# Refining a nanobody against a Methanobrevibacter adhesin

The target is an adhesin from Methanobrevibacter sp., possibly a single domain of it.

Target sequence: MTANSYTGFINTNRLYETIASVASFSFTSGKKYVMQVRGSAEIKIANAEFEVRNEKFEYDAGDDTIYIKTDGVGCTLTILEG

Starting nanobody, numbered sequentially rather than by an antibody scheme: QVQLVESGGGPVEAGGSLRLSCAASGRNVGFLNMAWFRQAPGKEREFLSVLSYKGTVLSIADSVKGRFTMSRDPAKITVYLQMNGLKPEDTAVYYCAARPFIFRFDGESPESYRDWGQGTQVTVSS

The two are predicted to dock like this:
């Protein structure tokens, strides 16, 4: 059994936090992950910042830490190993 | 905000070659997947090719495979479309588009791109 997934409501209250910490999720270096935000959030990786709204995106775990920042309302985050 | 400026279009004889350029500037320019589309009069925009921010070709349309090649200058945030064996049916306005690298899904759909250039005209005469 290697179901490495997360779904949960998160709220960083306008601060960037690592996705690993807010989701209590262990990324494995070299693996690809598909994430989905339901609601709105900003994603930061390698000093680049992107707004996501009800969108799926990918993260290649390894070289750069991925951060998420929500507004005061928070969002639902899903993480699946792909 | 990302600004995209295409150049290199113009008239060309059938069988000839052109190299289009797309220069990106603005925020996050080193982290964009960039694509070429074209639009002939009376037609919808047609996907041609998309290049990852790391310089790997992610997809290329069957209609131009073997004739068109997408690449980038790693020293600058500029992508290229090398067009060989041009035909009159390649006559179109060619558009550069960009999206953040984390959005790989639907990379062939024009609706998935957030930023567009104004286009450069390619006219292939017989």
């Amino acid at each position: 059994m290697t179901a490495n997934s997360y779904t949960g409501f998160i709220n960083t209250n306008r601060l960037y936090e690592t996705i690993a910490s807010v989701a209590s999720f262990s990324f494995t270096s070299g693996k690809k992950y598909v994430m989905q935000v339901r609601g709105s959030a900003e994603i930061k990786i390698a000093n680049a910042e992107f707004e996501v709204r009800n969108e799926k995106f990918e993260y290649d775990a390894g070289d750069d830490t991925i951060y998420i920042k929500t507004d005061g309302v928070g969002c639902t985050l899903t993480i699946l190993e792909g | 905000q990302v600004q995209l400026v295409e150049s290199g279009g113009g008239p060309v004889e059938a069988g000839g070659s052109l190299r289009l350029s797309c220069a990106a500037s603005g925020r996050n320019v080193g982290f964009l997947n960039m694509a070429w589309f074209r639009q002939a009069p009376g037609k919808e925009r047609e996907f041609l090719s998309v290049l990852s921010y790391k310089g790997t070709v992610l997809s290329i349309a069957d209609s131009v495979k073997g004739r068109f090649t997408m690449s980038r200058d790693p020293a600058k945030i500029t992508v290229y479309l090398q067009m060989n064996g041009l035909k009159p049916e390649d006559t179109a306005v060619y558009y550069c588009a960009a999206r953040p690298f984390i959005f790989r899904f639907d990379g062939e759909s024009p609706e998935s791109y957030r930023d567009w250039g104004q286009g450069t005209q390619v006219t292939v005469s017989s």

All structures here are computed, so every effect on binding is a prediction, not a measurement.

## Trial 1: F103R

What happens when arginine replaces the binder's CDR3 residue Phe103, which rests against the target's Val52, Glu55 and Phe57?

Predicted binding is much weaker than for the starting design, which remains the reference, meaning the best design so far. The variant has no reliable bound position. Burying a charge against this largely nonpolar patch is probably costly.

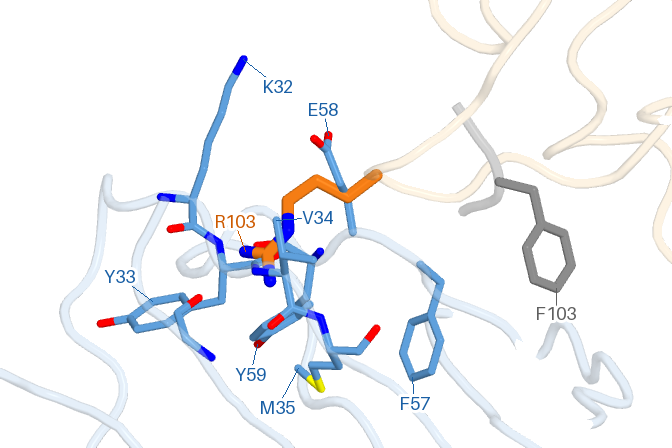
F103R overlaid on the reference pose near target Val34, Phe57 and Glu58, with the old side chain gray, the new one orange and target residues blue. These views use one predicted model apiece and draw its polar contacts as dashes; only those that persist from model to model count as bonds in the text.

## Trial 2: N28K/I102L

In the binder's CDR1, Asn28 touches target Ala48 and Phe50 and hydrogen-bonds to the Glu49 backbone. Binder Ile102 nestles among target Ile43, Phe50 and Phe57, its backbone bonded to that of Glu58. How do lysine and leucine compare?

The variant is expected to be a much weaker binder and cannot be placed with confidence. The added charge, the altered branching or both could be responsible.

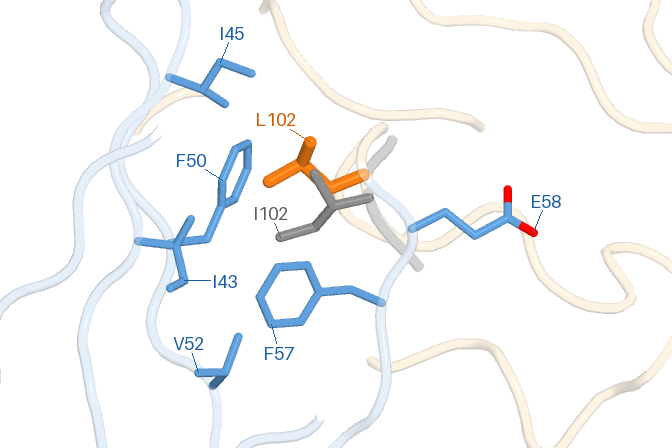
I102L beside target Ile43, Phe50, Phe57 and Glu58.

## Trial 3: R114F

The binder's Arg114, in CDR3, forms a salt bridge with target Glu55 and a hydrogen bond to the Glu51 backbone. What does phenylalanine do here?

It makes predicted binding far weaker, and no dependable complex emerges. A phenyl ring offers neither a positive charge nor a hydrogen-bond donor, which likely explains the loss.

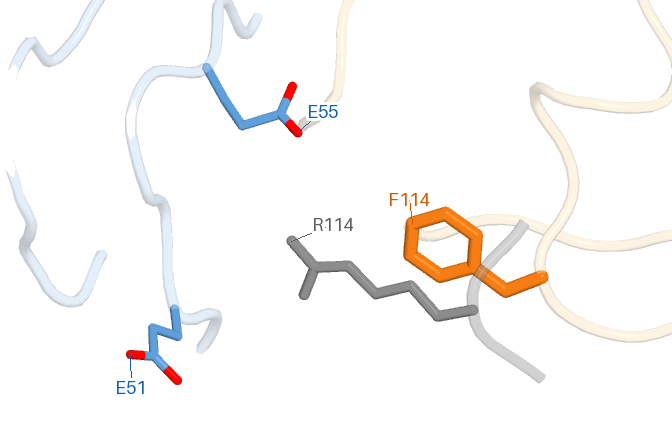
R114F with target Glu51 and Glu55.

## Trial 4: P100K/R104K/R114K

In CDR3, binder Pro100 touches target Phe50, binder Arg104 forms a salt bridge with target Glu58 near Lys32, and binder Arg114 engages target Glu51 and Glu55. What if all three become lysine?

Predicted binding is much weaker, with the binding geometry unresolved. Lysine may suit Phe50 poorly or fail to reproduce arginine's hydrogen bonds, but these effects cannot be separated.

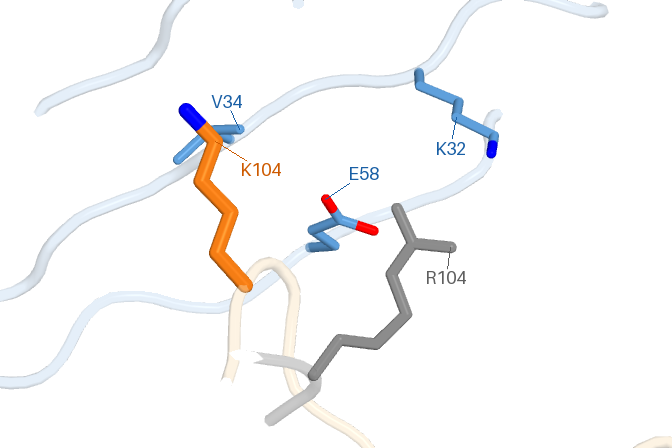
R104K overlaid on the reference pose near target Lys32, Val34 and Glu58.

## Trial 5: N28K

How does lysine fare as the sole replacement for binder Asn28, which meets target Ala48, Phe50 and the Glu49 backbone?

This design is expected to be a weaker binder, and its placement is uncertain. A long, charged side chain may fit badly beside Ala48 and Phe50. The larger drop in trial 2 suggests that I102L adds its own penalty.

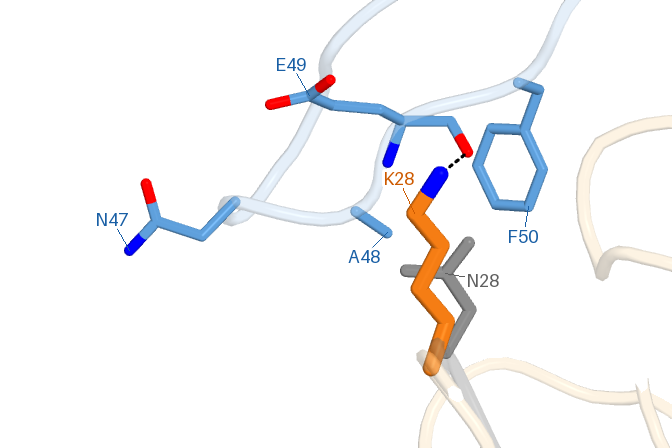
N28K beside target Asn47, Ala48, Glu49 and Phe50.

## Trial 6: R114N

What follows when asparagine replaces binder Arg114, the partner of target Glu55 and the Glu51 backbone?

Predicted binding is weaker, and there is no trustworthy pose. The drop is smaller than with phenylalanine, perhaps because asparagine stays polar, although it lacks arginine's reach and charge.

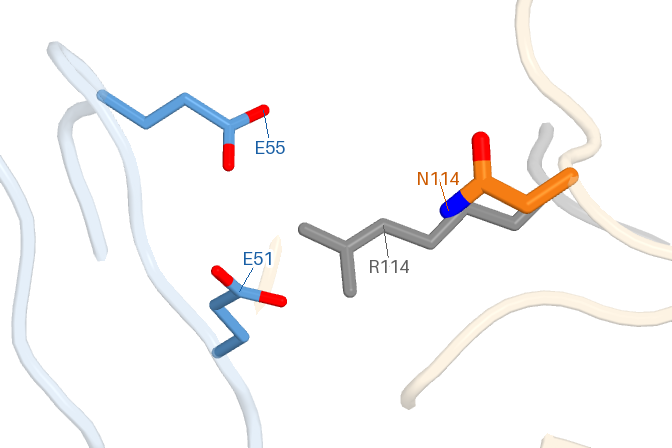
R114N with target Glu51 and Glu55.

## Trial 7: F31W/P100L/R104N

The binder's CDR1 residue Phe31 lies against target Ala46 and Ala48, while its Pro100 and Arg104 meet target Phe50 and Glu58, respectively. What comes of enlarging the first two and neutralizing the third?

The combination is expected to be a weaker binder, and its contacts cannot be assigned reliably. Extra bulk may crowd the interface, though no single replacement can be blamed.

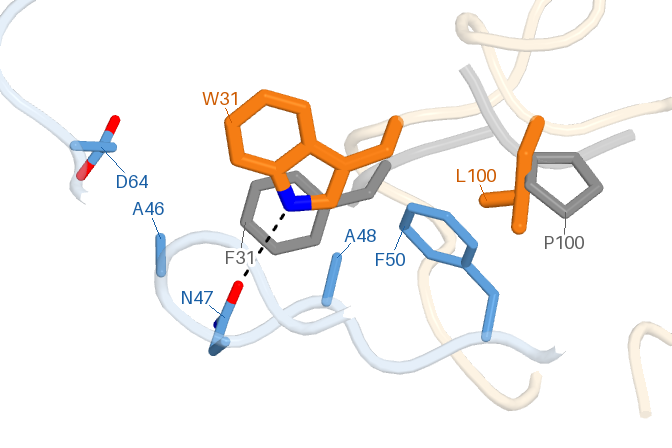
F31W and P100L near target Ala46, Ala48 and Phe50.

## Trial 8: F103P

How does proline perform in place of binder Phe103, whose ring meets target Val52, Glu55 and Phe57?

Predicted binding is far weaker, with no convincing bound arrangement. Proline offers less nonpolar surface, restricts the backbone and removes an amide hydrogen, any of which could unsettle this part of CDR3.

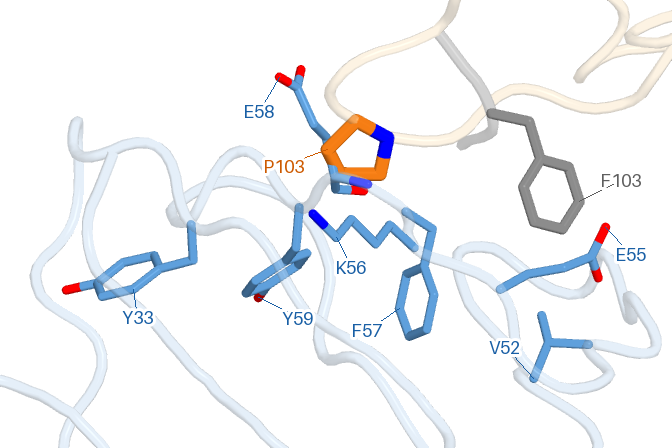
F103P overlaid on the reference pose near target Val52, Glu55 and Phe57.

## Trial 9: R104T

Binder Arg104 makes a salt bridge with target Glu58 while sitting close to the positively charged target Lys32. What is the effect of a small, neutral threonine?

Predicted binding is stronger, and R104T is carried forward in the new reference. Thr104 still touches Glu58 and now hydrogen-bonds to it. Relief from repulsion by Lys32 plausibly outweighs the lost salt bridge. The asparagine in trial 7 is also neutral, but its companion replacements may have hidden any benefit.

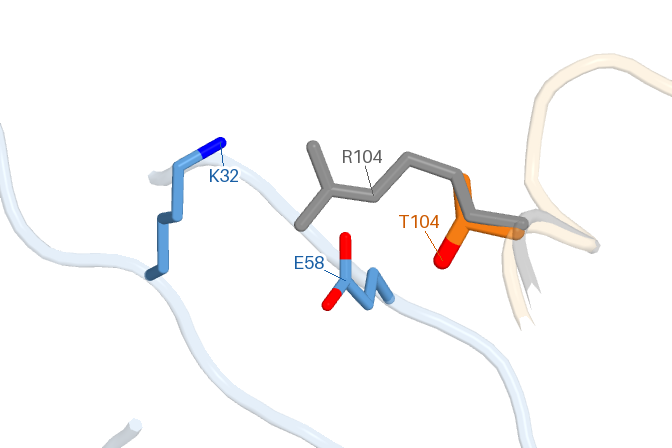
R104T with target Lys32 and Glu58.

## Trial 10: N28Y

What if tyrosine replaces binder Asn28, which contacts target Ala48 and Phe50 and bonds to the Glu49 backbone?

Predicted binding is essentially unchanged, so the reference keeps Asn28. Tyr28 leans on Ala48 and Glu49, giving up the hydrogen bond and the Phe50 contact. The ring's packing may roughly repay those losses.

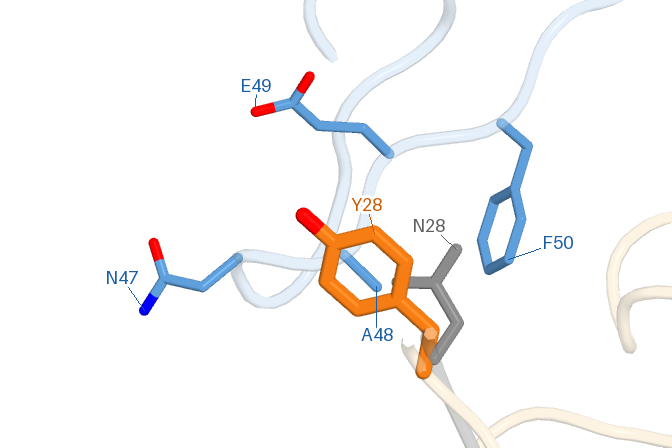
N28Y beside target Asn47, Ala48, Glu49 and Phe50.

## Trial 11: I102G/F103L

Binder Ile102 contacts target Ile43, Phe50, Phe57 and the Glu58 backbone, and its neighbor Phe103 covers target Val52, Glu55 and Phe57. How do glycine and leucine serve here?

The pair is expected to give a much weaker binder, and no secure pose is found. Glycine strips away a nonpolar side chain and loosens the loop, making it a likely cause, though it is not tested alone.

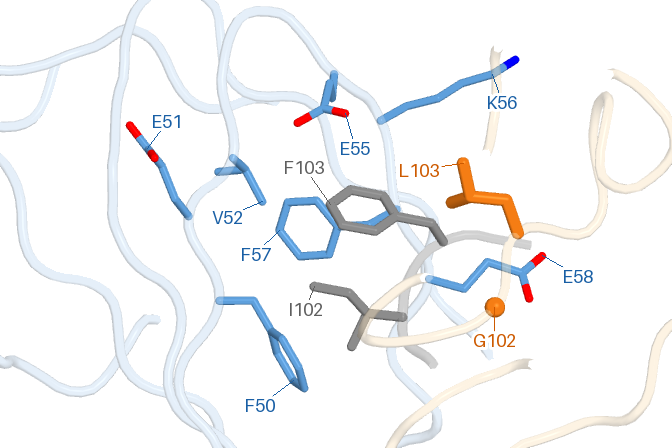
I102G and F103L overlaid on the reference pose near target Phe50, Val52, Glu55 and Phe57.

## Trial 12: N28Y/V29P/T56E

Binder Asn28 sits against target Ala48, Glu49 and Phe50, whereas the binder's Val29 (CDR1) and Thr56 (CDR2) have no lasting contact with the target. What happens when all three change?

Predicted binding is stronger, and all three replacements enter the reference. Tyr28 again rests on Ala48 and Glu49, while Pro29 and Glu56 make no consistent contact. Since N28Y alone is neutral, the gain seems to need at least one of the others. Proline might steady CDR1, but the contacts do not explain the result.

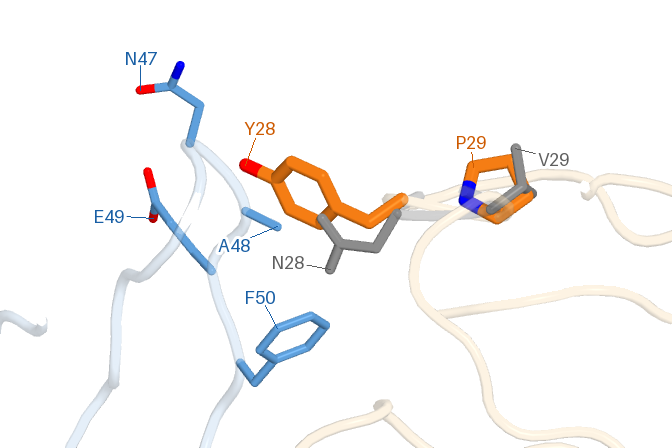
N28Y and V29P near target Ala48, Glu49 and Phe50.

## Trial 13: V57T/F103L/E111S

The binder's Val57 (CDR2) and Glu111 (CDR3) have no regular target partners, while its Phe103 meets target Val52, Glu55 and Phe57. How does this set of replacements fare?

It is expected to yield a weaker binder and is not kept. Leu103 touches only Glu55, and Thr57 and Ser111 gain no partners. Binder Thr104 picks up target Phe57 and a backbone-to-backbone hydrogen bond with Lys56. However, binder Phe105 loses target Val34 and Lys56, and binder Phe31 loses target Ala46. CDR3 appears to shift at the expense of packing, though which replacement drives this is unclear.

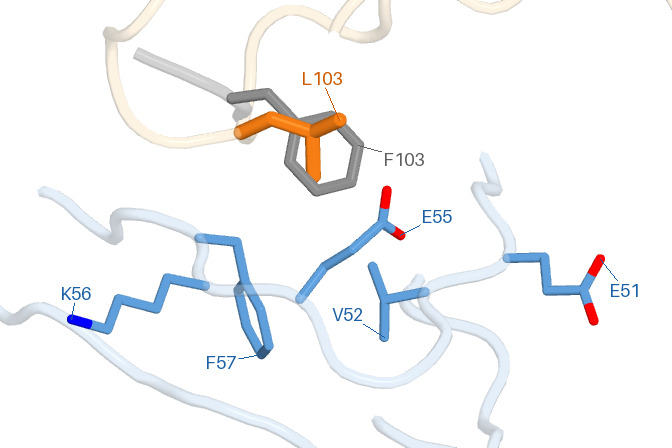
F103L among target Val52, Glu55, Lys56 and Phe57.

## Trial 14: P100M

What does a flexible methionine do in place of binder Pro100, which lies against target Phe50?

Predicted binding becomes much weaker, and the nanobody cannot be positioned reliably. Methionine is also nonpolar, so proline's compact shape or its restraint on the backbone probably matters. That fits trials 4 and 7, which also remove it.

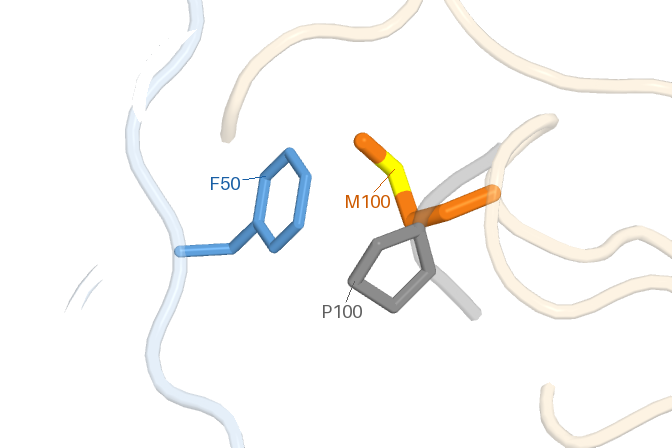
P100M beside target Phe50.

## Trial 15: Y28N/F31Y/N33D

In the reference's CDR1, Tyr28 touches target Ala48 and Glu49, and Phe31 touches target Ala46, Ala48 and Phe50. Binder Asn33 has no stable contact. What results from restoring asparagine, adding a hydroxyl and introducing an acid, respectively?

Predicted binding is far weaker, so the reference stands. Asn28 keeps Ala48 and hydrogen-bonds to the Glu49 backbone. Tyr31 keeps both alanines and bonds to the Ala46 backbone but loses Phe50, while Asp33 finds no partner. Lost packing or the new charge may outweigh the added hydrogen bonds, but the contacts do not readily account for so large a drop.

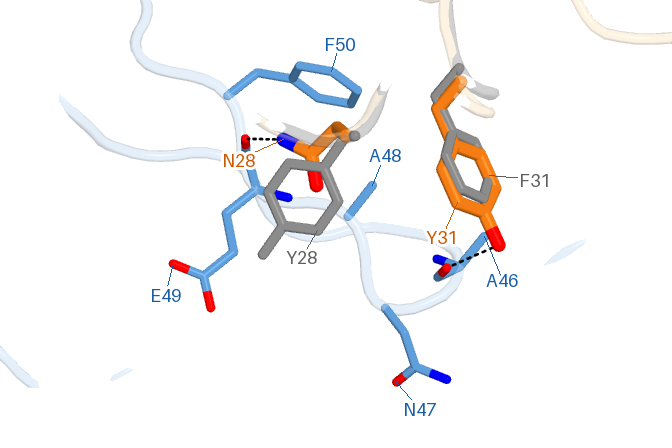
Y28N and F31Y near target Ala46, Ala48, Glu49 and Phe50.

## Trial 16: F103L/G107P

Binder Phe103 contacts target Val52, Glu55 and Phe57, while Gly107, further along CDR3, has no persistent target contact. How do leucine and proline work together?

The variant is expected to be a stronger binder and becomes the reference. Leu103 touches Glu55 and Phe57 but not Val52, Pro107 gains no partner, and binder Ile102 loses target Phe50. These contacts do not explain the gain. Proline may hold the loop in a shape that suits leucine, which would fit the different outcomes with F103L in trials 11 and 13, but neither replacement is tested alone.

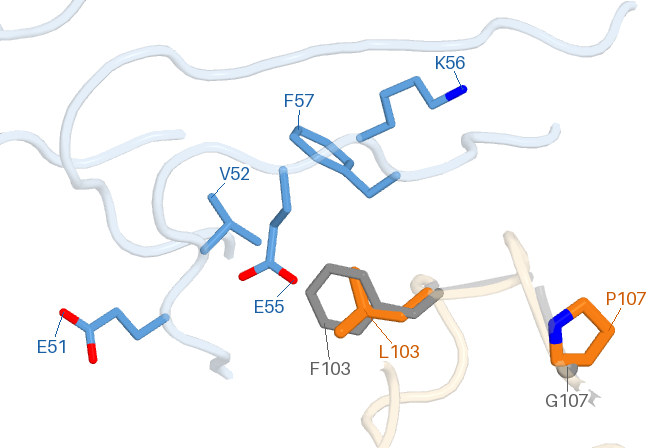
F103L and G107P with target Val52, Glu55, Lys56 and Phe57.

## The resulting design

The best design overall comes from trial 16 and carries N28Y/V29P/T56E/F103L/R104T/G107P. Its predicted binding is much stronger than that of the starting nanobody, and its interface is modeled with confidence.

Final sequence: QVQLVESGGGPVEAGGSLRLSCAASGRYPGFLNMAWFRQAPGKEREFLSVLSYKGEVLSIADSVKGRFTMSRDPAKITVYLQMNGLKPEDTAVYYCAARPFILTFDPESPESYRDWGQGTQVTVSS

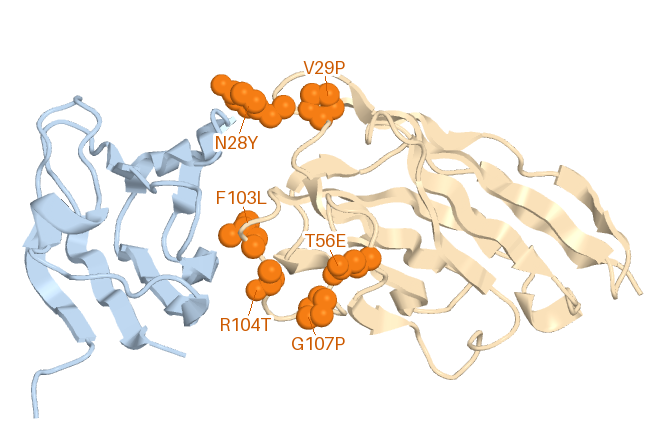
The whole final complex, with the target pale blue, the binder pale orange and side chains that differ from the start as orange spheres.

## What this target wants from a binder

The predictions favor a largely nonpolar CDR3 laid against the target's strands. Binder Pro100 and Phe101 cover target Phe50, with Phe101 also reaching Ile45. Binder Ile102 meets target Ile43 and Phe57 and pairs with the Glu58 backbone, while binder Phe105 spans target Val34, Lys56, Phe57 and Glu58. Binder position 103 suits phenylalanine, or leucine when accompanied by Pro107. Phe101 and Phe105 are never varied, so their importance is inferred from contacts alone.

The preferred charge depends on the surroundings. Arginine is favored at binder position 114, where it reaches target Glu55 and the Glu51 backbone. At binder position 104, neutral threonine is favored, engaging target Glu58 without putting a positive charge near Lys32.

In CDR1, the favored design keeps Phe31 against target Ala46 and Ala48, and its unchanged Arg27 forms a salt bridge with target Glu49. Tyrosine and asparagine perform alike at binder position 28 when compared directly. Prolines at binder positions 29 and 107 both appear in favored combinations, possibly by stiffening the loops.

The predictions argue against lysine at binder position 28, methionine at 100, arginine or proline at 103, and phenylalanine or asparagine at 114. Replacing Phe31 or Ile102 also looks risky, although that evidence comes only from combined replacements.